# Designing a minibinder against a DUF2218 domain

The target is a DUF2218 domain-containing protein from Hyphomicrobiales; the sequence used may be just one domain of it.

Target sequence: MAIQSRTLIQTDHASKYLQQLAKHWSHKLADLTFDETTAHIPFRQGVILDMFANKDALEVQFITTDEDDALKMEGVFDRHLERFAFRETLHIDWHRKTLA

Starting minibinder, 92 residues: MSELDKEFLKVIEEGLKLAKNEEVKRILRYVFKLFKSIKDEEKKQYILANIELRVEEFREEPSEEIEYYLYKIAKTYAEEIEELLKEQKKKQ

Predicted starting complex, target first:
């Protein structure tokens, strides 16, 4: 049973953050792919991050294995994005859904 | 030392306290030495963020595997800073 976590983060710098996050994790993860507008980041079996950058927003989705893992990965994302976004305060509001 | 240099030094000192591998300690000291010569503040902030996040991970889970990833990221940025410093010299 999988958990989907989604957030839409308003920022004019979505592509920059997407690339910074993906590059950071690429130093550890081998199967990660990204370009200026999309990122696919498989952290481990059943735990996958996808990002999509628009002009004014960053779309973020996690798939995780249970709610505890969802909470942990949401926190990991929040800490990393907040650290890279040192020039602005971003509002991150996660919405979680159980998938069949 | 700039405020960013002081902040990075704190991160490096934490990494040095946690590290058990002498090669990791050596690359951490080296990347700090190079970092102090960077003029581009945005690049300093980006490098600081990357290494700080890895040191945080190492603190939370002190393992040989995480120590290896700290080594890799520090070495990567040391090489990138070397290239940056070459470009800075051309502008002087």

The target site combines the helical residues Q20, K23, H24, H27, K28, R79, H80, R83 and F84 with loop residues F86 and R87. It is rich in positive charges and aromatic rings, and the binder meets it mainly with helices 3 and 4.

All structures and binding effects described here are computed, not measured. Each design is made from, and compared with, the best so far, called the incumbent. Mutations are always in the binder.

## 1. E42I, Y46L, E80K

This combination is predicted to bind far worse than the starting design. It removes a salt bridge from binder position 42 to target K16, replaces the ring lying against target Q20 and F84, and puts a positive charge near target K23. Any of these could matter, and no reliable pose emerges to separate them.

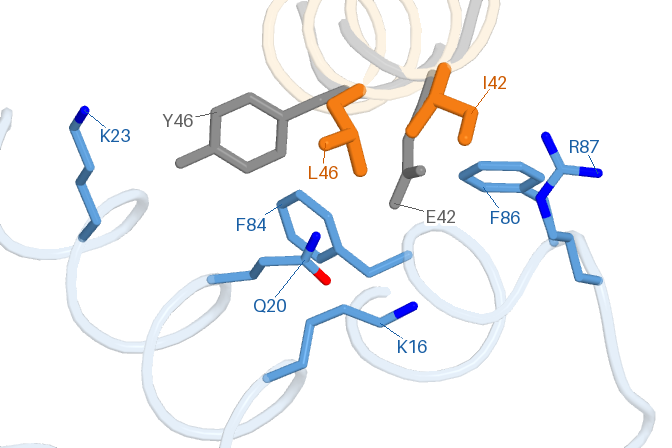
Y46L and E42I overlaid on the earlier pose near target K16, Q20, F84 and F86, with old side chains gray, new ones orange and target residues blue. The close-ups each come from a single predicted structure, whose polar contacts are dashed; the text follows the consensus of the predictions, so the two can differ.

## 2. E42D

E42D is predicted to improve binding and becomes the incumbent. On binder helix 3, glutamate pairs with target K16, whereas aspartate pairs with target R87 and rests against F86. The charge is unchanged, so the shorter side chain probably suits this target loop better.

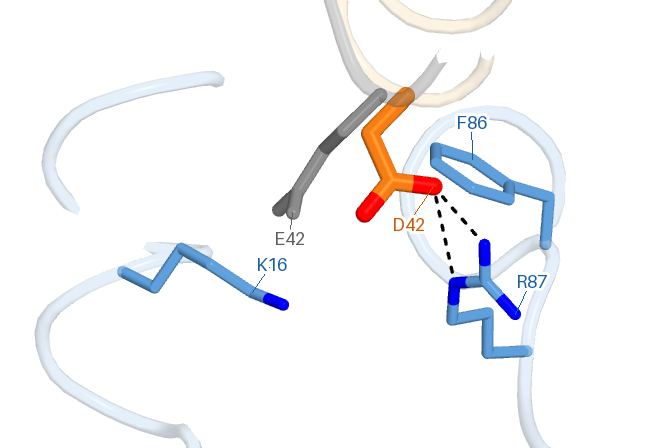
E42D with target K16, F86 and R87.

## 3. Q45G

Q45G scores far below the incumbent. The glutamine in binder helix 3 lies against target F86, which glycine hardly reaches, and contacts shift elsewhere in the interface. Lost cover for the ring is a likely cause, and glycine may also weaken the helix.

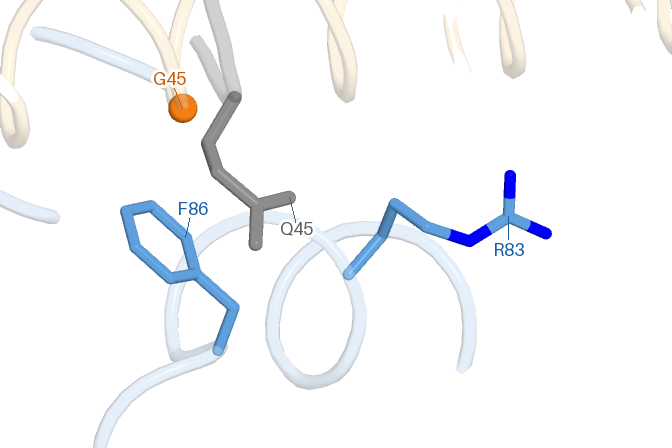
Q45G with target R83 and F86.

## 4. K43F

The K43F variant is predicted to bind far worse, and its placement on the target is uncertain. Binder K43, in helix 3, has no consistent target contact, so the contacts do not explain the result.

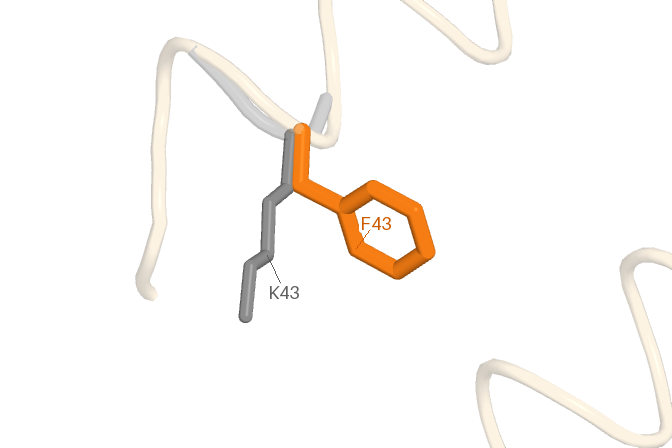
K43F overlaid on the earlier pose, with no target residue near enough to draw.

## 5. L53P

L53P is predicted to impair binding severely. Binder L53 sits at the center of the interface, among target H24, R79, H80, R83 and F84. The variant has no dependable pose, but proline probably both gives up this packing and distorts helix 3, since it cannot donate a backbone hydrogen bond.

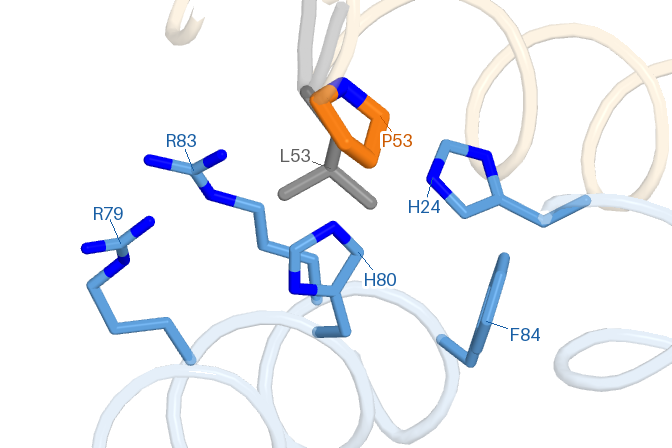
L53P with target H24, R79, H80, R83 and F84.

## 6. E52G, Y69F, I73V

Together these score far below the incumbent, with no convincing pose. Glycine removes binder E52's salt bridges to target R79 and R83. On binder helix 4, the other mutations trim side chains that lie against target K28 and H27. This design alone cannot apportion the loss.

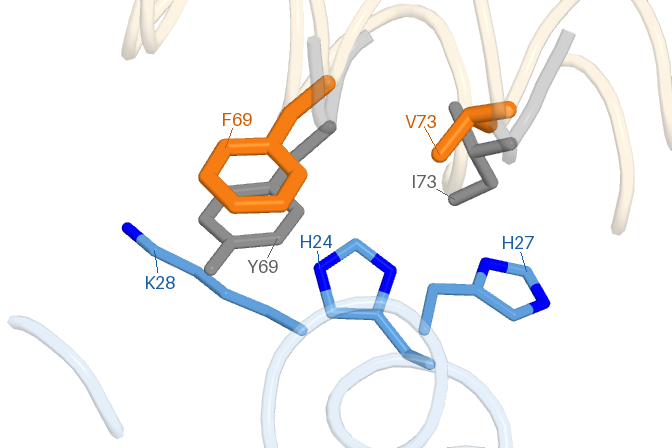
Y69F and I73V with target H24, H27 and K28.

## 7. I73V

On its own, I73V is predicted to bind worse. Valine still meets target H27, as isoleucine does, but with one carbon fewer it may cover the ring less well. This suggests that I73V explains some, though not all, of the larger loss in design 6.

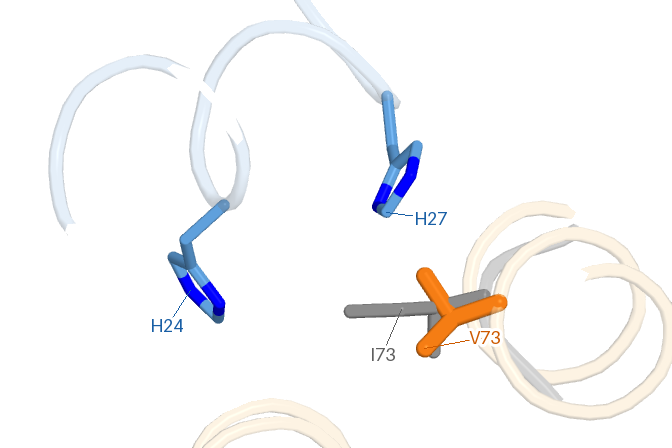
I73V with target H24 and H27.

## 8. Y46E

With Y46E, the binder scores far below the incumbent. The tyrosine on helix 3 packs against target Q20 and F84. Glutamate keeps touching Q20 and adds a hydrogen bond to it, but loses F84, and binder E57 loses its salt bridge to target K28. A polar bond seems a poor substitute for aromatic packing here.

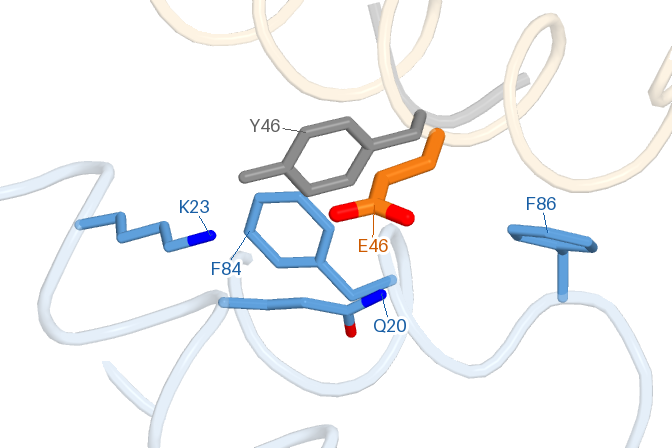
Y46E with target Q20, K23, F84 and F86.

## 9. E52G, F58L, I73V

These mutations are predicted to impair binding greatly. Binder G52 only grazes target R83, with the salt bridges to R79 and R83 gone, and V73 just brushes target H27. Binder position 58 has no regular target contact before or after. As in design 6, adding E52G accompanies a larger loss than I73V alone, which casts suspicion on it without isolating it.

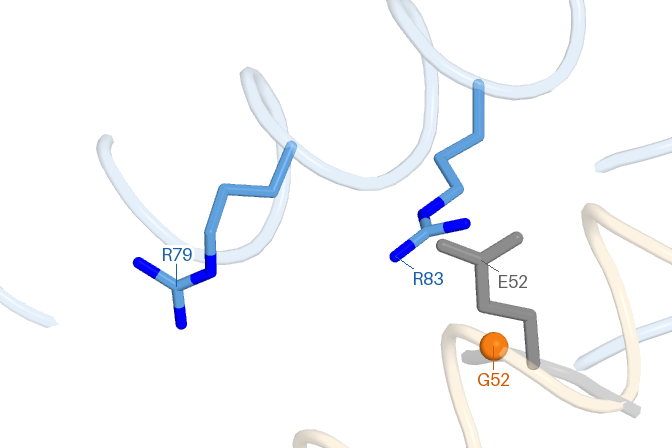
E52G with target R79 and R83.

## 10. D42E, L53M, R54W

This design is predicted to bind far worse, and its pose is unresolved. It undoes the favorable E42D, swaps the binder's central leucine for a more flexible methionine, and replaces an arginine that hydrogen-bonds to target H24, including its backbone. Bulky tryptophan may not fit there, but the individual effects are unknown.

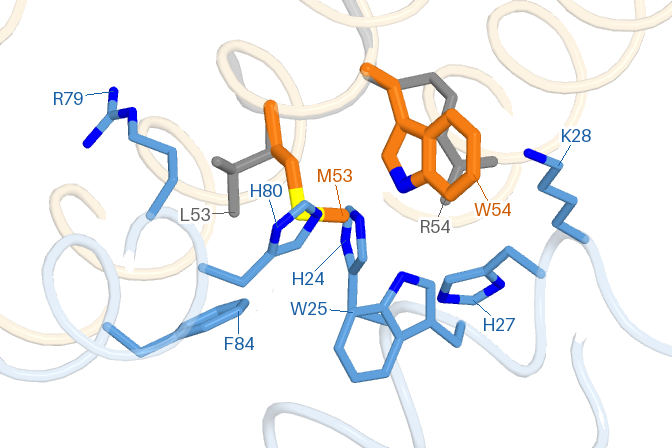
L53M and R54W overlaid on the earlier pose near target H24, H27, K28, H80 and F84.

## 11. D42E, E52I, I66V

The variant scores far below the incumbent. Binder E42 still touches target F86 but pairs with K16 instead of R87, consistent with design 2. Binder I52 packs against target R83 but cannot form glutamate's salt bridges. V66 loses a marginal contact with target K28, and binder Y69 and I73 lose their packing too. The loss may therefore be spread over both helices.

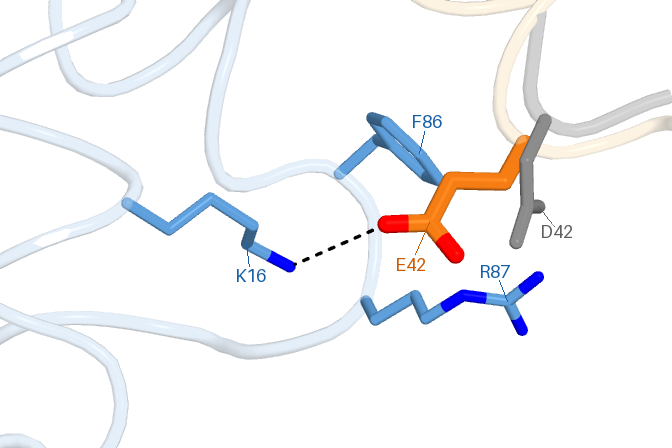
D42E with target K16, F86 and R87.

## 12. D42V, Y46N, N50S

Combining these is predicted to impair binding heavily, and leaves no trustworthy pose. Valine cannot pair with target R87, and asparagine lacks the ring that meets target Q20 and F84. Serine shortens a binder side chain that hydrogen-bonds to target H24 and touches F84. Designs 2 and 8 make the first two mutations plausible causes.

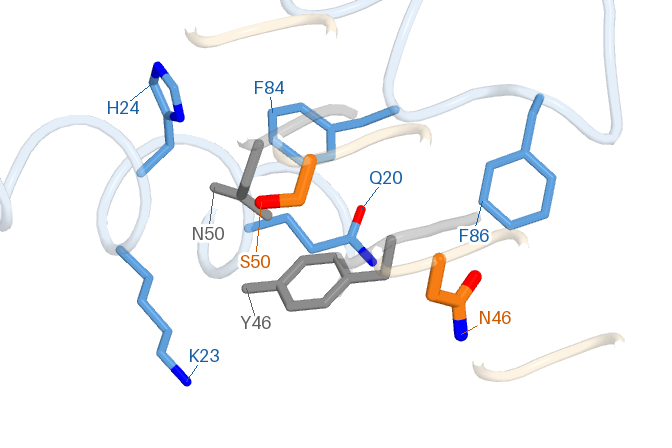
Y46N and N50S overlaid on the earlier pose near target Q20, H24, F84 and F86.

## 13. D42W, L53Q, I73V

This set is predicted to bind far worse and cannot be placed reliably. Tryptophan removes the charge facing target R87, while glutamine brings a polar amide into the binder's central packing against target H24, H80 and F84. Either could add to the cost already seen for I73V.

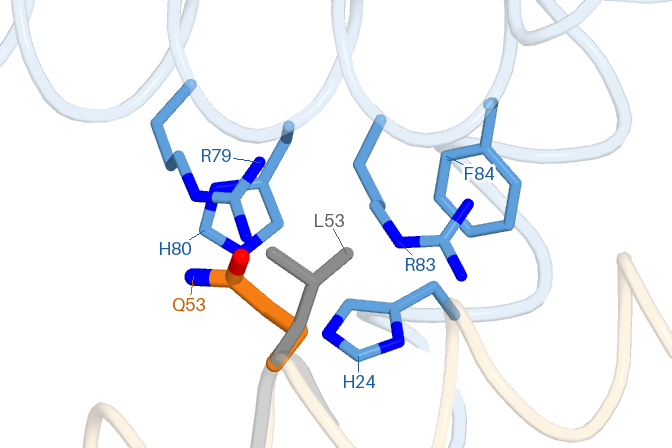
L53Q overlaid on the earlier pose with target H24, R79, H80, R83 and F84.

## 14. Q45D

Q45D scores far below the incumbent, without a well-defined pose. Aspartate is shorter than the glutamine that reaches target F86, and its charge is a poor match for an aromatic face. Together with Q45G, this suggests that the position needs enough length to cover the ring.

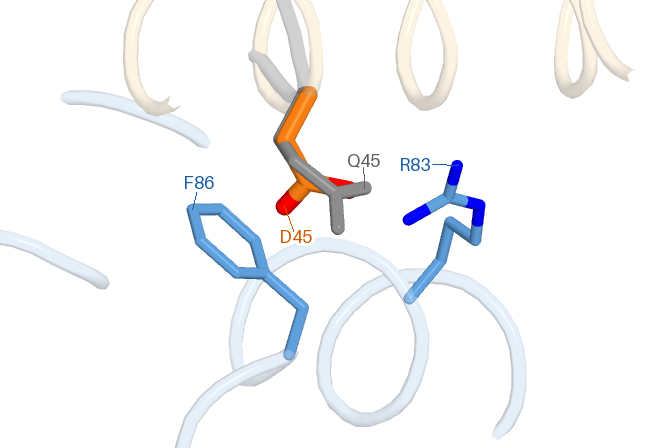
Q45D overlaid on the earlier pose with target R83 and F86.

## 15. Y46L, Y69I, Y77K

Replacing these tyrosines is predicted to impair binding substantially. Binder L46 keeps target F84 but loses Q20, I69 still meets target K28, and K77 loses a faint contact with target H27. The salt bridge from binder E80 to target K23 also disappears. Y46L is not isolated, but the result fits the idea that tyrosine is useful for spanning Q20 and F84.

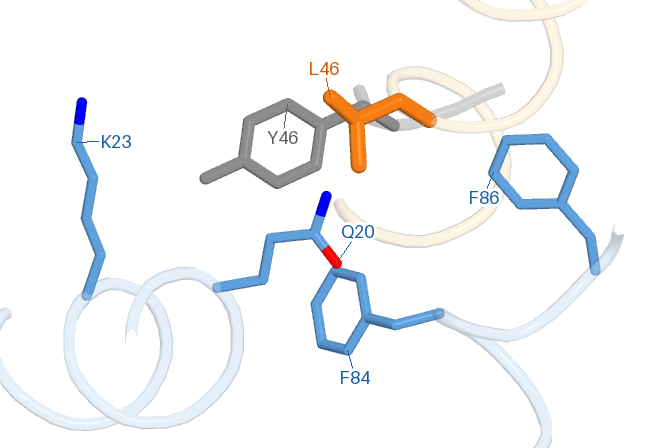
Y46L with target Q20, K23, F84 and F86.

## 16. E52D, E57W, T76L

This combination is predicted to bind far worse, and no pose is credible. It shortens the acid reaching target R79 and R83, removes the acid paired with target K28, and enlarges the side chain against target H27. Weaker charge pairing or crowding could each be responsible.

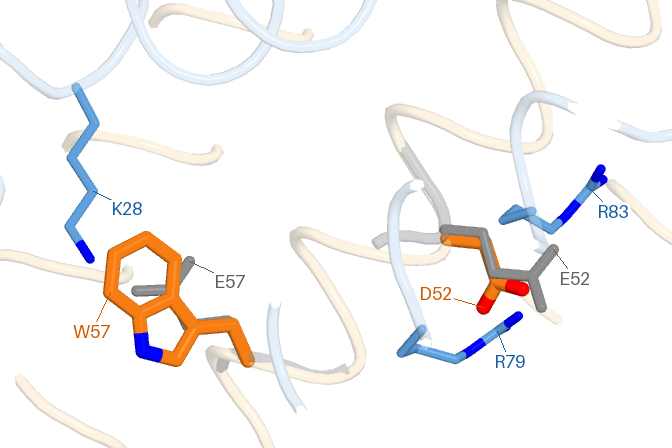
E57W and E52D overlaid on the earlier pose with target K28, R79 and R83.

## 17. L4M, N50S, T76S

This design scores above the incumbent and replaces it, retaining E42D. Binder S50 keeps asparagine's hydrogen bond to target H24 and its contact with F84. S76 hydrogen-bonds to target H27, where threonine only packs. Position 4, on binder helix 1, makes no lasting target contact either way.

Binder Y46 also gains hydrogen bonds to the backbone of target Q20 and H24, although E52 loses its pairing with target R79 and binder K43 approaches the like-charged target K23. The smaller serines may allow a closer fit, but no one mutation can be credited.

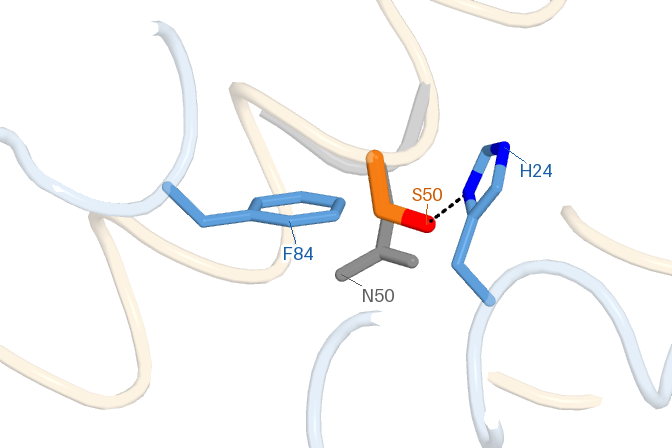
N50S with target H24 and F84.

## 18. Y69F

Y69F is predicted to bind about as well as the incumbent and is not carried forward. Phenylalanine lies against target K28 as tyrosine does, so the hydroxyl appears dispensable. Target R83 gains a salt bridge with binder E7 and loses one with E56.

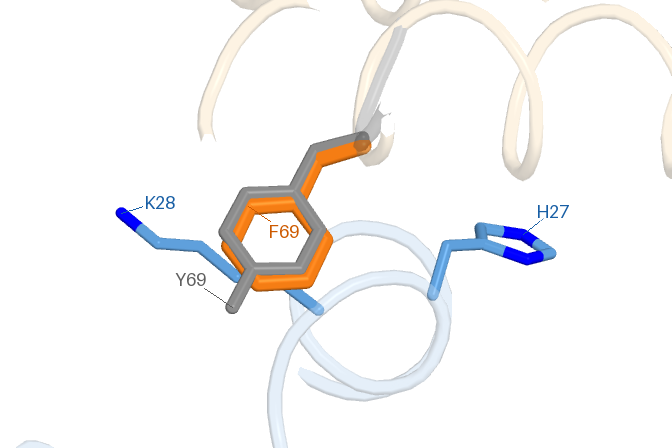
Y69F with target H27 and K28.

## The best design

Design 17 is the best overall, carrying L4M, E42D, N50S and T76S. It is predicted to bind better than the starting design, and its interface is modelled with confidence.

Final sequence: MSEMDKEFLKVIEEGLKLAKNEEVKRILRYVFKLFKSIKDEDKKQYILASIELRVEEFREEPSEEIEYYLYKIAKSYAEEIEELLKEQKKKQ

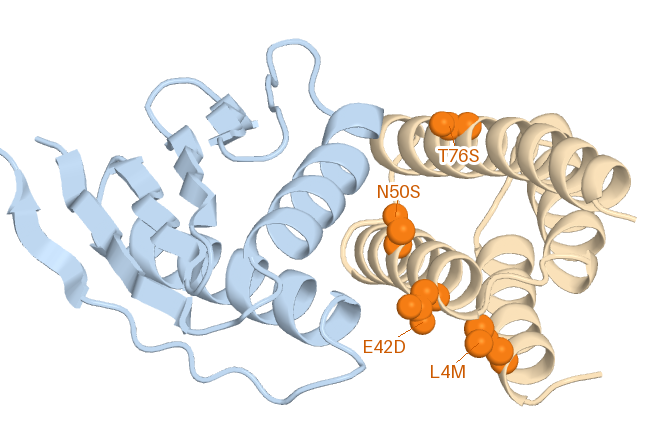
The final complex, with the target pale blue, the binder pale orange and side chains that differ from the start as orange spheres.

## What this target wants

The predictions favor a packed center on binder helix 3. L53 sits among target H24, H80, R83 and F84, with A49 beside it. Position 46 favors tyrosine, spanning target Q20 and F84, and position 45 favors glutamine over shorter residues against target F86. On helix 4, isoleucine is preferred to valine at 73 against target H27, while either tyrosine or phenylalanine serves at 69 against target K28.

Around this center, the favored design matches the target's positive residues with acids: binder D42 with R87, E52 with R83, E56 with R79 and R83, E57 with K28, and E80 with K23. Only at 42 is an acid's effect isolated, and aspartate is preferred to glutamate. Binder S50 and R54 hydrogen-bond to target H24, and S76 to H27, though the serines are supported only jointly with L4M.

The predictions argue against proline at binder position 53, glycine or aspartate at 45, glutamate at 46 and, for unexplained reasons, phenylalanine at 43. On weaker evidence from combined mutations, they also discourage replacing E52 or putting hydrophobic residues at 42.